# Designing a minibinder against a DUF3795 domain-containing protein

The target is a DUF3795 domain-containing protein, with the sequence: MSRISNNLVAPCGMNCGICQAYLRKENKCPGCFSGRKVNGEPIKCGRRLCKERKGDFCFECDKFPCDSIKRLDKRYREKYGMSEIENLEYIRDCGIEKFVKHEQKKWQSDKGTLCVQDKKYYK

The starting binder: QEVKLDEIDNQIFDYLKQKFGEERQMDIFSAVDIAADEAPEGTLEEIAQALKENLKQYGITSVSAEELYAEMEKAAAQQ

Modelled complex:
Amino acid sequence: MSRISNNLVAPCGMNCGICQAYLRKENKCPGCFSGRKVNGEPIKCGRRLCKERKGDFCFECDKFPCDSIKRLDKRYREKYGMSEIENLEYIRDCGIEKFVKHEQKKWQSDKGTLCVQDKKYYK
Amino acid sequence: QEVKLDEIDNQIFDYLKQKFGEERQMDIFSAVDIAADEAPEGTLEEIAQALKENLKQYGITSVSAEELYAEMEKAAAQQ
């Protein structure tokens, strides 16, 4: 079981450590900062590739929370009960290290890592 | 008349998940989300084309833009 770590937290606030694409055995995503490629091409994600962001995270943008991040956040809230905007606010207010420890406690146990999308444990 | 893209996107996501299975849902979610983000003011036809290309990127190639557009148009008509 891979521990959730700082480099698994995407610029948009997604914890890639609990994502089905990261956790599954087939067609694995290596996390957003590692740069997922499909057929040799980097994934086109406007949030990851955004030039307006002044640092590693979307809260480091003068326009935060922009329409793009609001759309992603709404999808996750409605489909999976998780909020990227809340994650970003937590990181901004408390720092990445405290956020990661909080996520480890919330999502990881001796059962493995709980996937946010399918609610299955992955070891 | 304003079409609520979030509702259309949710219905197309559910359609594709039913068609291709739970194990592919994150690829489908990503393709739908990125397609909408690329064309935030796009017509349903433009979004369907973007979605087809993004699904192809994830190895989902058996769905045409015409099928996607038809499903989106059906979802819009339910608004």
């Amino acid at each position: 079981m891979s521990r959730i770590s700082n480099n698994l937290v995407a610029p948009c606030g997604m914890n890639c450590g609990i994502c089905q694409a990261y956790l599954r055995k087939e067609n694995k995503c290596p996390g957003c900062f590692s740069g997922r490629k499909v057929n040799g091409e980097p994934i086109k994600c406007g949030r990851r590739l955004c030039k307006e962001r002044k640092g590693d995270f979307c809260f480091e943008c003068d326009k935060f929370p922009c329409d793009s991040i609001k759309r992603l956040d709404k999808r996750y809230r409605e489909k999976y009960g998780m909020s990227e905007i809340e994650n970003l606010e937590y990181i901004r207010d408390c720092g990445i290290e405290k956020f990661v420890k909080h996520e480890q406690k919330k999502w990881q146990s001796d059962k493995g890592t709980l996937c946010v999308q399918d609610k299955k444990y992955y070891k | 008349q304003e079409v609520k893209l979030d509702e259309i996107d949710n219905q197309i996501f559910d359609y594709l998940k039913q068609k291709f299975g739970e194990e592919r849902q994150m690829d489908i979610f990503s393709a739908v989300d990125i397609a909408a983000d690329e064309a935030p003011e796009g017509t349903l036809e433009e979004i369907a084309q973007a979605l087809k290309e993004n699904l192809k990127q994830y190895g989902i190639t058996s769905v045409s833009a015409e099928e996607l557009y038809a499903e989106m148009e059906k979802a819009a008509a339910q608004q």

All structures and outcomes here are computational predictions, untested by experiment.

## Around the target's K79 and Y80

The first mutant changes the binder's N to S at position 10 and Y to R at position 15. Its predicted affinity exceeds that of the starting design. In helix 1, N10 hydrogen-bonds to target E78 and rests against K79, whereas the shorter S10 hydrogen-bonds to K79 itself. Neither residue at 15 makes steady contact, so serine is the likelier cause. This mutant becomes the incumbent, the design to build on and compare against.

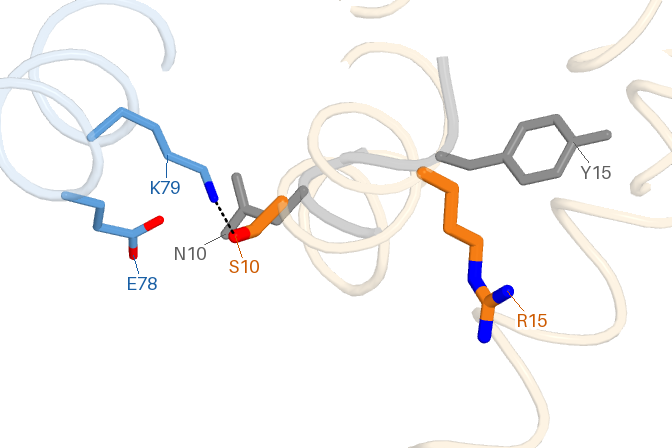
N to S at position 10 and Y to R at position 15 near target E78 and K79, with old side chains gray, new ones orange and target residues blue. Here and below, any dashes link polar atoms that lie close in one sampled model; the text counts only contacts that most of the models share.

If we change Q to V at position 25 and I to E at position 34, both in helix 2, binding is likely to be much poorer. Q25 hydrogen-bonds to and lies against target Y80; valine has no polar group and only grazes it. E34 leans on target K44 more than isoleucine does, apparently without making up the loss.

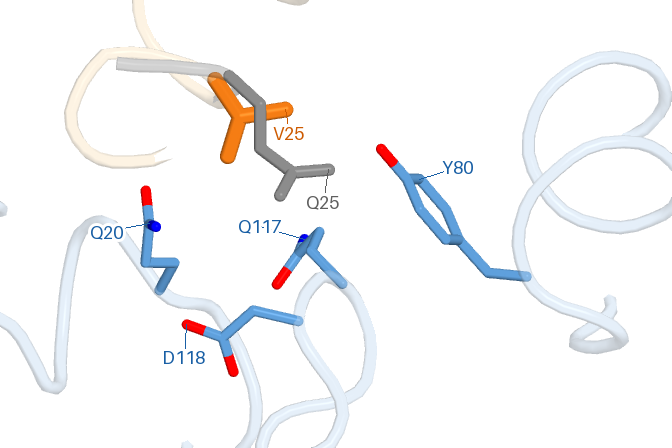
Q to V at position 25, with target Q20, Y80, Q117 and D118.

Under S to N at position 10 and Q to S at position 57, the modelled interface becomes weaker. Asparagine returns to target E78, giving up the hydrogen bond to K79, while in helix 3 the short S57 loses Q57's packing against target I43. This fits a preference for serine at 10, though either mutation could be responsible.

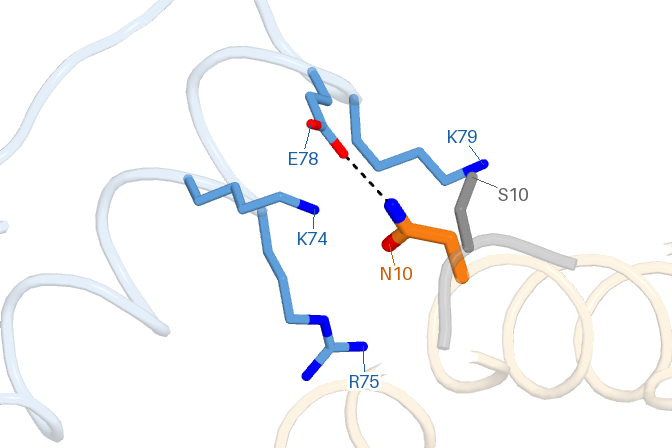
S to N at position 10, with target K74, R75, E78 and K79.

The mutant with D to Y at position 14 and D to Q at position 27 behaves as a severely compromised binder in the prediction. D14 forms a salt bridge with target K79, and D27 with target R24 and R36. Neither neutral replacement keeps steady contact, and the binder shifts, losing hydrogen bonds to target Q20, K79 and Y80. These acids may help set its position.

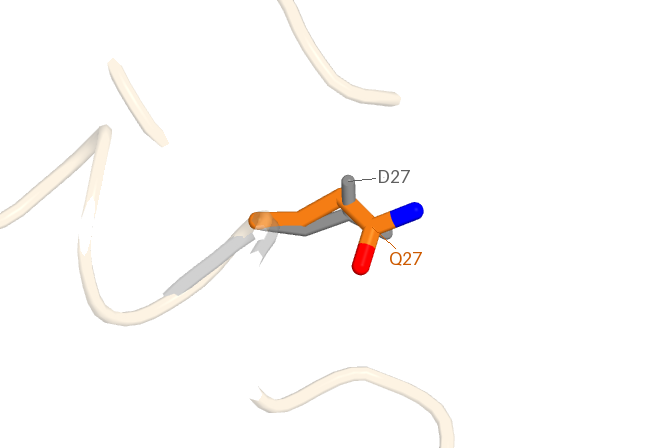
D to Q at position 27, with the old binder laid onto the new pose and no target residue close enough to draw.

## The target's R71 and R75, and the flanking patches

The computed affinity conferred by D to E at position 6 and E to R at position 41 roughly equals the incumbent's. E6 still packs against target R71 but loses the salt bridge to R75, suggesting that this bridge is dispensable. Binder position 41, in a loop, has no steady contact either way. The incumbent stays.

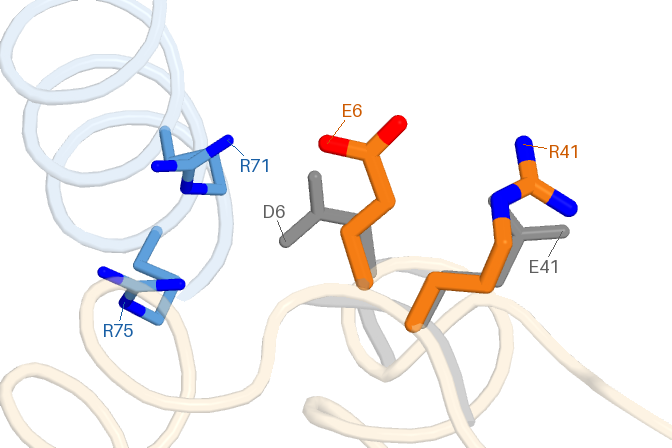
D to E at position 6 and E to R at position 41, with target R71 and R75.

With S to Y at position 10 and P to R at position 40, binding is likely to be far poorer. Tyrosine trades the hydrogen bond to target K79 for contacts with R75 and E78. The loop proline has no steady contact, but R40 reaches target R71, where two positive charges may repel.

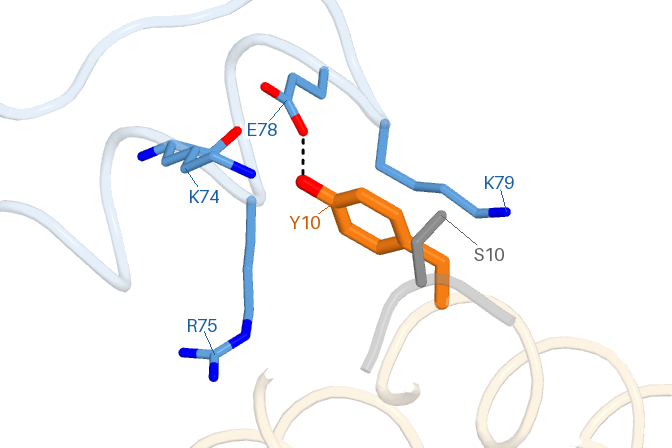
S to Y at position 10, with target K74, R75, E78 and K79.

Under D to K at position 9 and F to I at position 29, the predicted interface weakens sharply. Lysine cannot keep D9's salt bridge to target R75. F29's broad ring, in helix 2, lies against target R75, Y76, K79 and Y80, of which isoleucine retains only R75. Binder F13 and D14 also lose hold of K79.

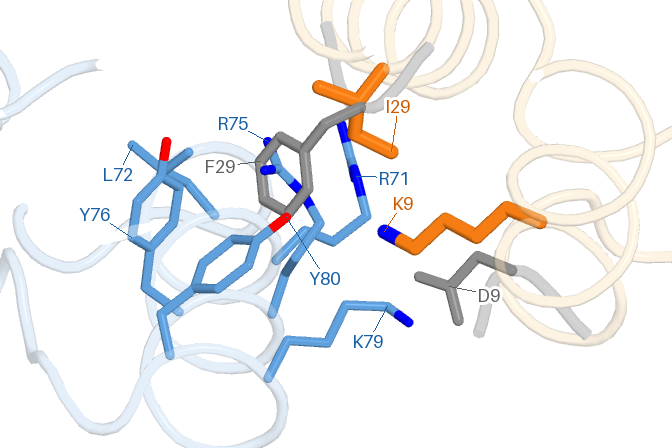
F to I at position 29 and D to K at position 9, with target R71, L72, R75, Y76, K79 and Y80.

The mutant with R to S at position 24 and Y to D at position 58 is modelled as a compromised binder. The binder's R24 only brushes target Q20, so serine has little to lose. Y58, in helix 3, packs against target R36 and I43, and the small, charged aspartate reaches neither, which is the more plausible cost.

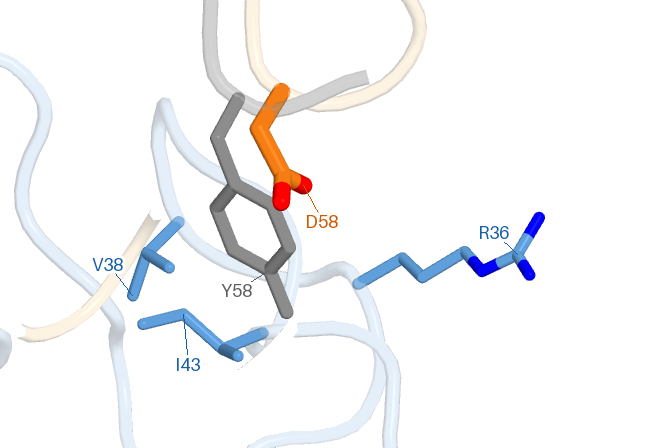
Y to D at position 58, with target R36, V38 and I43.

The predicted affinity conferred by V to I at position 32 and S to G at position 62 exceeds the incumbent's. Unlike valine, I32 just reaches target R75 from helix 2, and binder I34 settles against target K44. Loop position 62 has no steady contact before or after. Such small differences do not clearly explain the gain. Both mutations carry forward in the new incumbent.

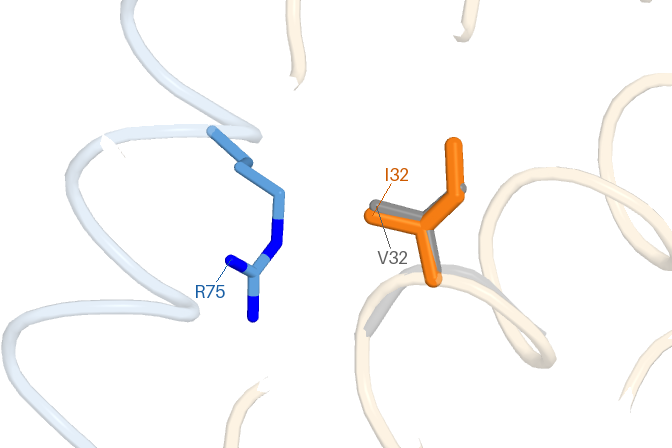
V to I at position 32, beside target R75.

If we make R to N at position 24 and Q to F at position 57, binding is likely to be comparable. Asparagine removes a positive charge from near the target's own R24. F57 packs against target V38, E41 and I43, where glutamine now makes only glancing contact. Added contact need not bring a net gain, and neither mutation is kept.

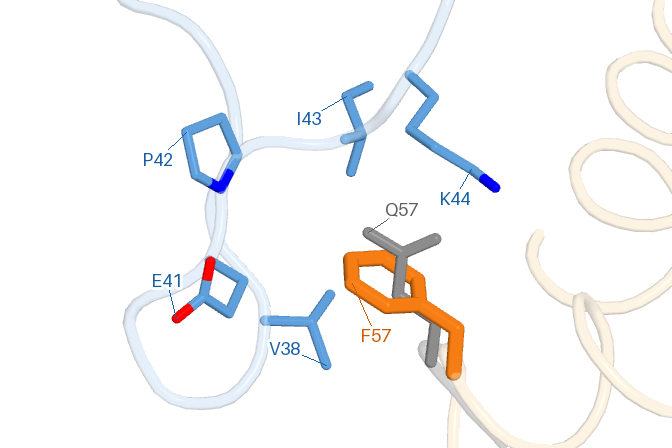
Q to F at position 57, with target V38, E41, P42, I43 and K44.

Under D to W at position 9 and F to V at position 29, the computed interface becomes much weaker. Tryptophan gives up the salt bridge to target R75 and finds no steady partner. Valine loses the ring's contacts with target Y76 and Y80 and scarcely reaches R75. Since the same two positions change together again, we cannot divide the blame.

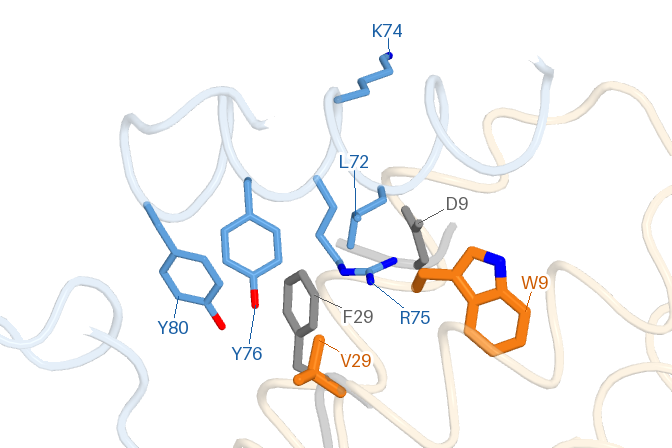
F to V at position 29 and D to W at position 9, with target L72, K74, R75, Y76 and Y80.

## Helix 2 and the target's basic surface

The mutant with D to Q at position 33 and E to Q at position 38 is predicted to bind about as well as the incumbent, which stays. D33's salt bridges to target R47 and R75 disappear, as does E38's to K44. However, Q33 hydrogen-bonds to target R75 and the backbone of S68, and packs against R47, R71 and L72, which may compensate.

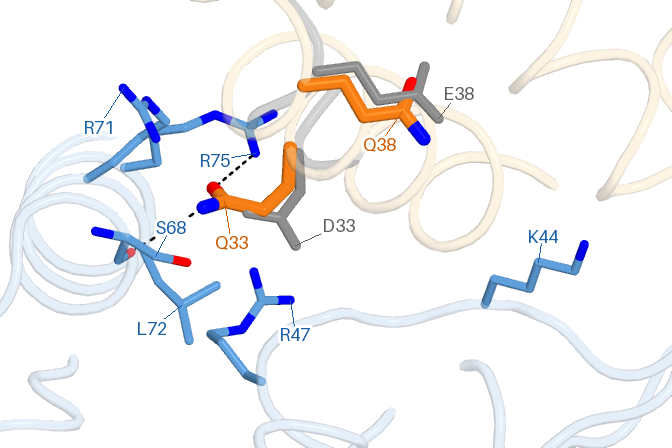
D to Q at position 33 and E to Q at position 38, with target K44, R47, S68, R71, L72 and R75.

The modelled affinity conferred by D to L at position 37 and E to D at position 38 trails far behind the incumbent's. D37 bridges target R47 and R71 and hydrogen-bonds to S68; nonpolar leucine merely rests on S68. The shorter D38 misses target K44, but the previous mutant tolerates losing that bridge, so suspicion falls on position 37.

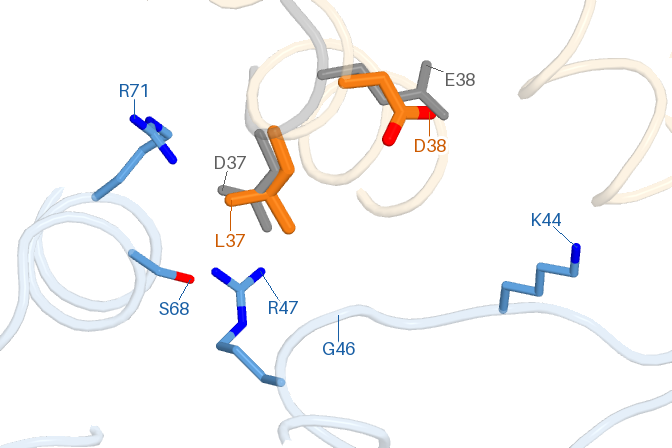
D to L at position 37 and E to D at position 38, with target K44, G46, R47, S68 and R71.

With E to Y at position 23 and A to F at position 36, binding is likely to be poorer. E23's backbone hydrogen bond to target R24 is lost, and F36, despite its bulk, only skims target R75, much as alanine does. Binder D6 also loses its contacts with target R71 and R75. Neither ring appears to find a useful surface.

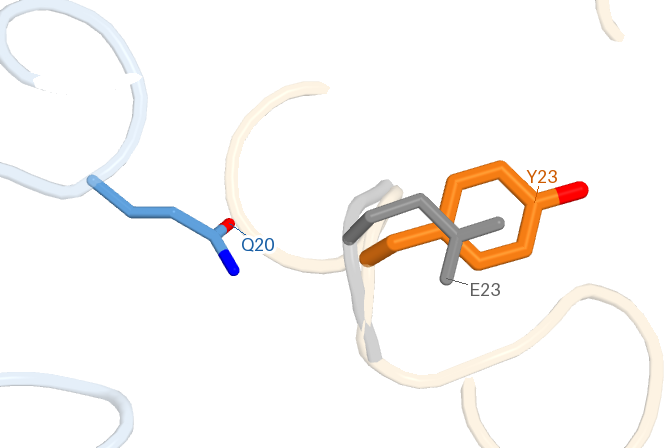
E to Y at position 23, near target Q20.

Under F to E at position 13 and D to R at position 37, the predicted interface is far weaker. E13 keeps phenylalanine's packing against target K79 and adds a salt bridge to R75 and a hydrogen bond to Y80. R37 still bonds to target S68 but puts positive charge beside R47 and R71. Turning attraction into repulsion probably outweighs the additions.

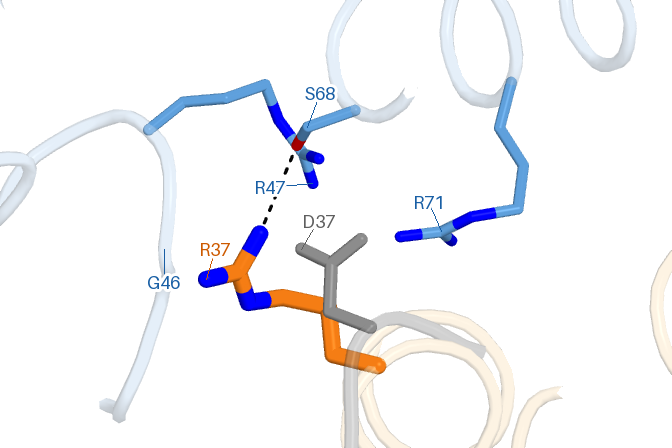
D to R at position 37, with target G46, R47, S68 and R71.

## Around the target's Y76, Y80 and C19

The mutant with D to V at position 6 and F to L at position 29 is computed to be a badly compromised binder. V6 touches target R71 without bridging to R75, like the tolerated E6. Leucine keeps target R75 and Y76 but loses Y80, so the missing ring is the stronger suspect.

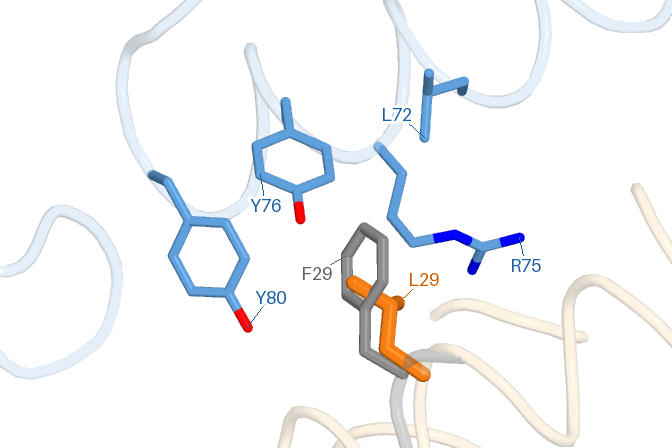
F to L at position 29, with target L72, R75, Y76 and Y80.

The expected affinity conferred by Q to N at position 25 and M to N at position 26 trails the incumbent's. N25 preserves the hydrogen bond to target Y80, and both asparagines form backbone hydrogen bonds with target Q20. N26 keeps methionine's contacts with target C19 and Q117 but not Y80, so this spot may prefer a longer, nonpolar side chain.

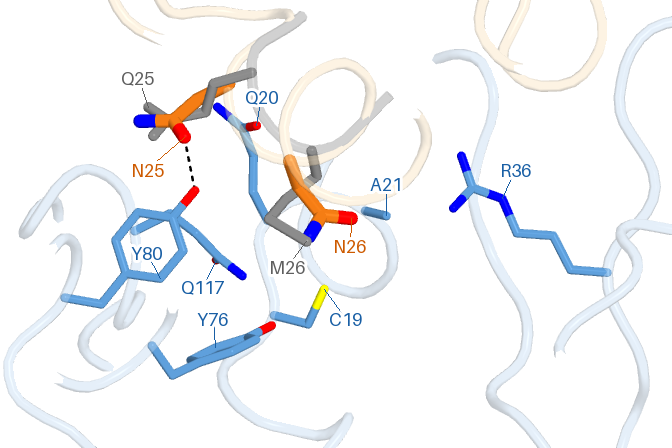
M to N at position 26 and Q to N at position 25, with target C19, Q20, A21, R36, Y76, Y80 and Q117.

If we combine S to E at position 10 with F to L at position 29, binding is likely to be much poorer. E10 replaces serine's hydrogen bonds to target K79 with a salt bridge, but binder D14 loses its own bridge to that lysine. Leucine now holds target R75 and Y80 and loses Y76; it seems unable to span both tyrosines.

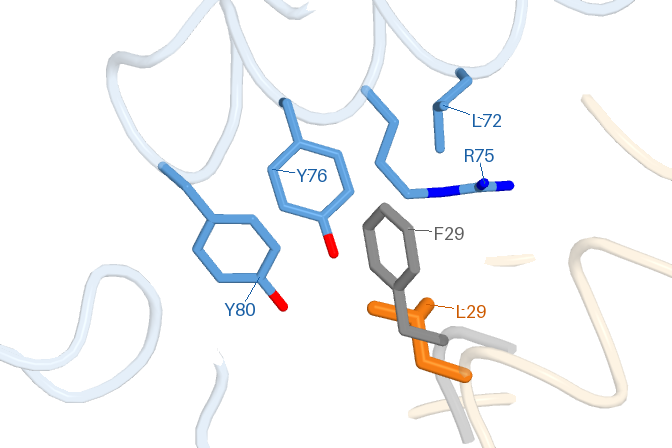
F to L at position 29, with target L72, R75, Y76 and Y80.

## What the target asks of a binder

The best design, predicted to bind better than the start, carries N to S at position 10, Y to R at position 15, V to I at position 32 and S to G at position 62: QEVKLDEIDSQIFDRLKQKFGEERQMDIFSAIDIAADEAPEGTLEEIAQALKENLKQYGITGVSAEELYAEMEKAAAQQ

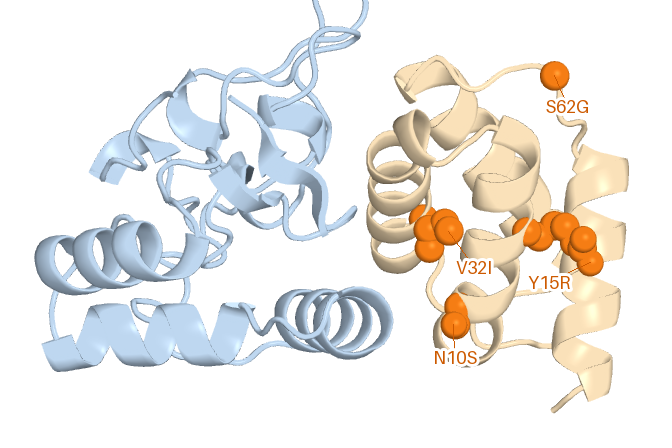
The final complex, with the target pale blue, the binder pale orange and side chains that differ from the start as orange spheres.

Because the mutations come in pairs, preferences at single positions remain inferences. The predictions favor acids facing the target's basic residues: binder D37 at R47 and R71, D27 at R24 and R36, D9 at R75 and D14 at K79. They also favor a phenylalanine at binder position 29, spanning target R75, Y76 and Y80. Supporting these are a small hydrogen-bonding serine at 10, a glutamine at 25 and methionine at 26 against target Y80, and a tyrosine at 58 against target R36 and I43.

There appears to be more freedom at binder positions 6, 24, 41 and 57, and 33 and 38 tolerate glutamine together. The predictions argue against positive charge at binder positions 9, 37 and 40, against stripping the charge from the acids at 9, 14, 27 and 37, and against replacing the ring at 29 with a smaller aliphatic side chain.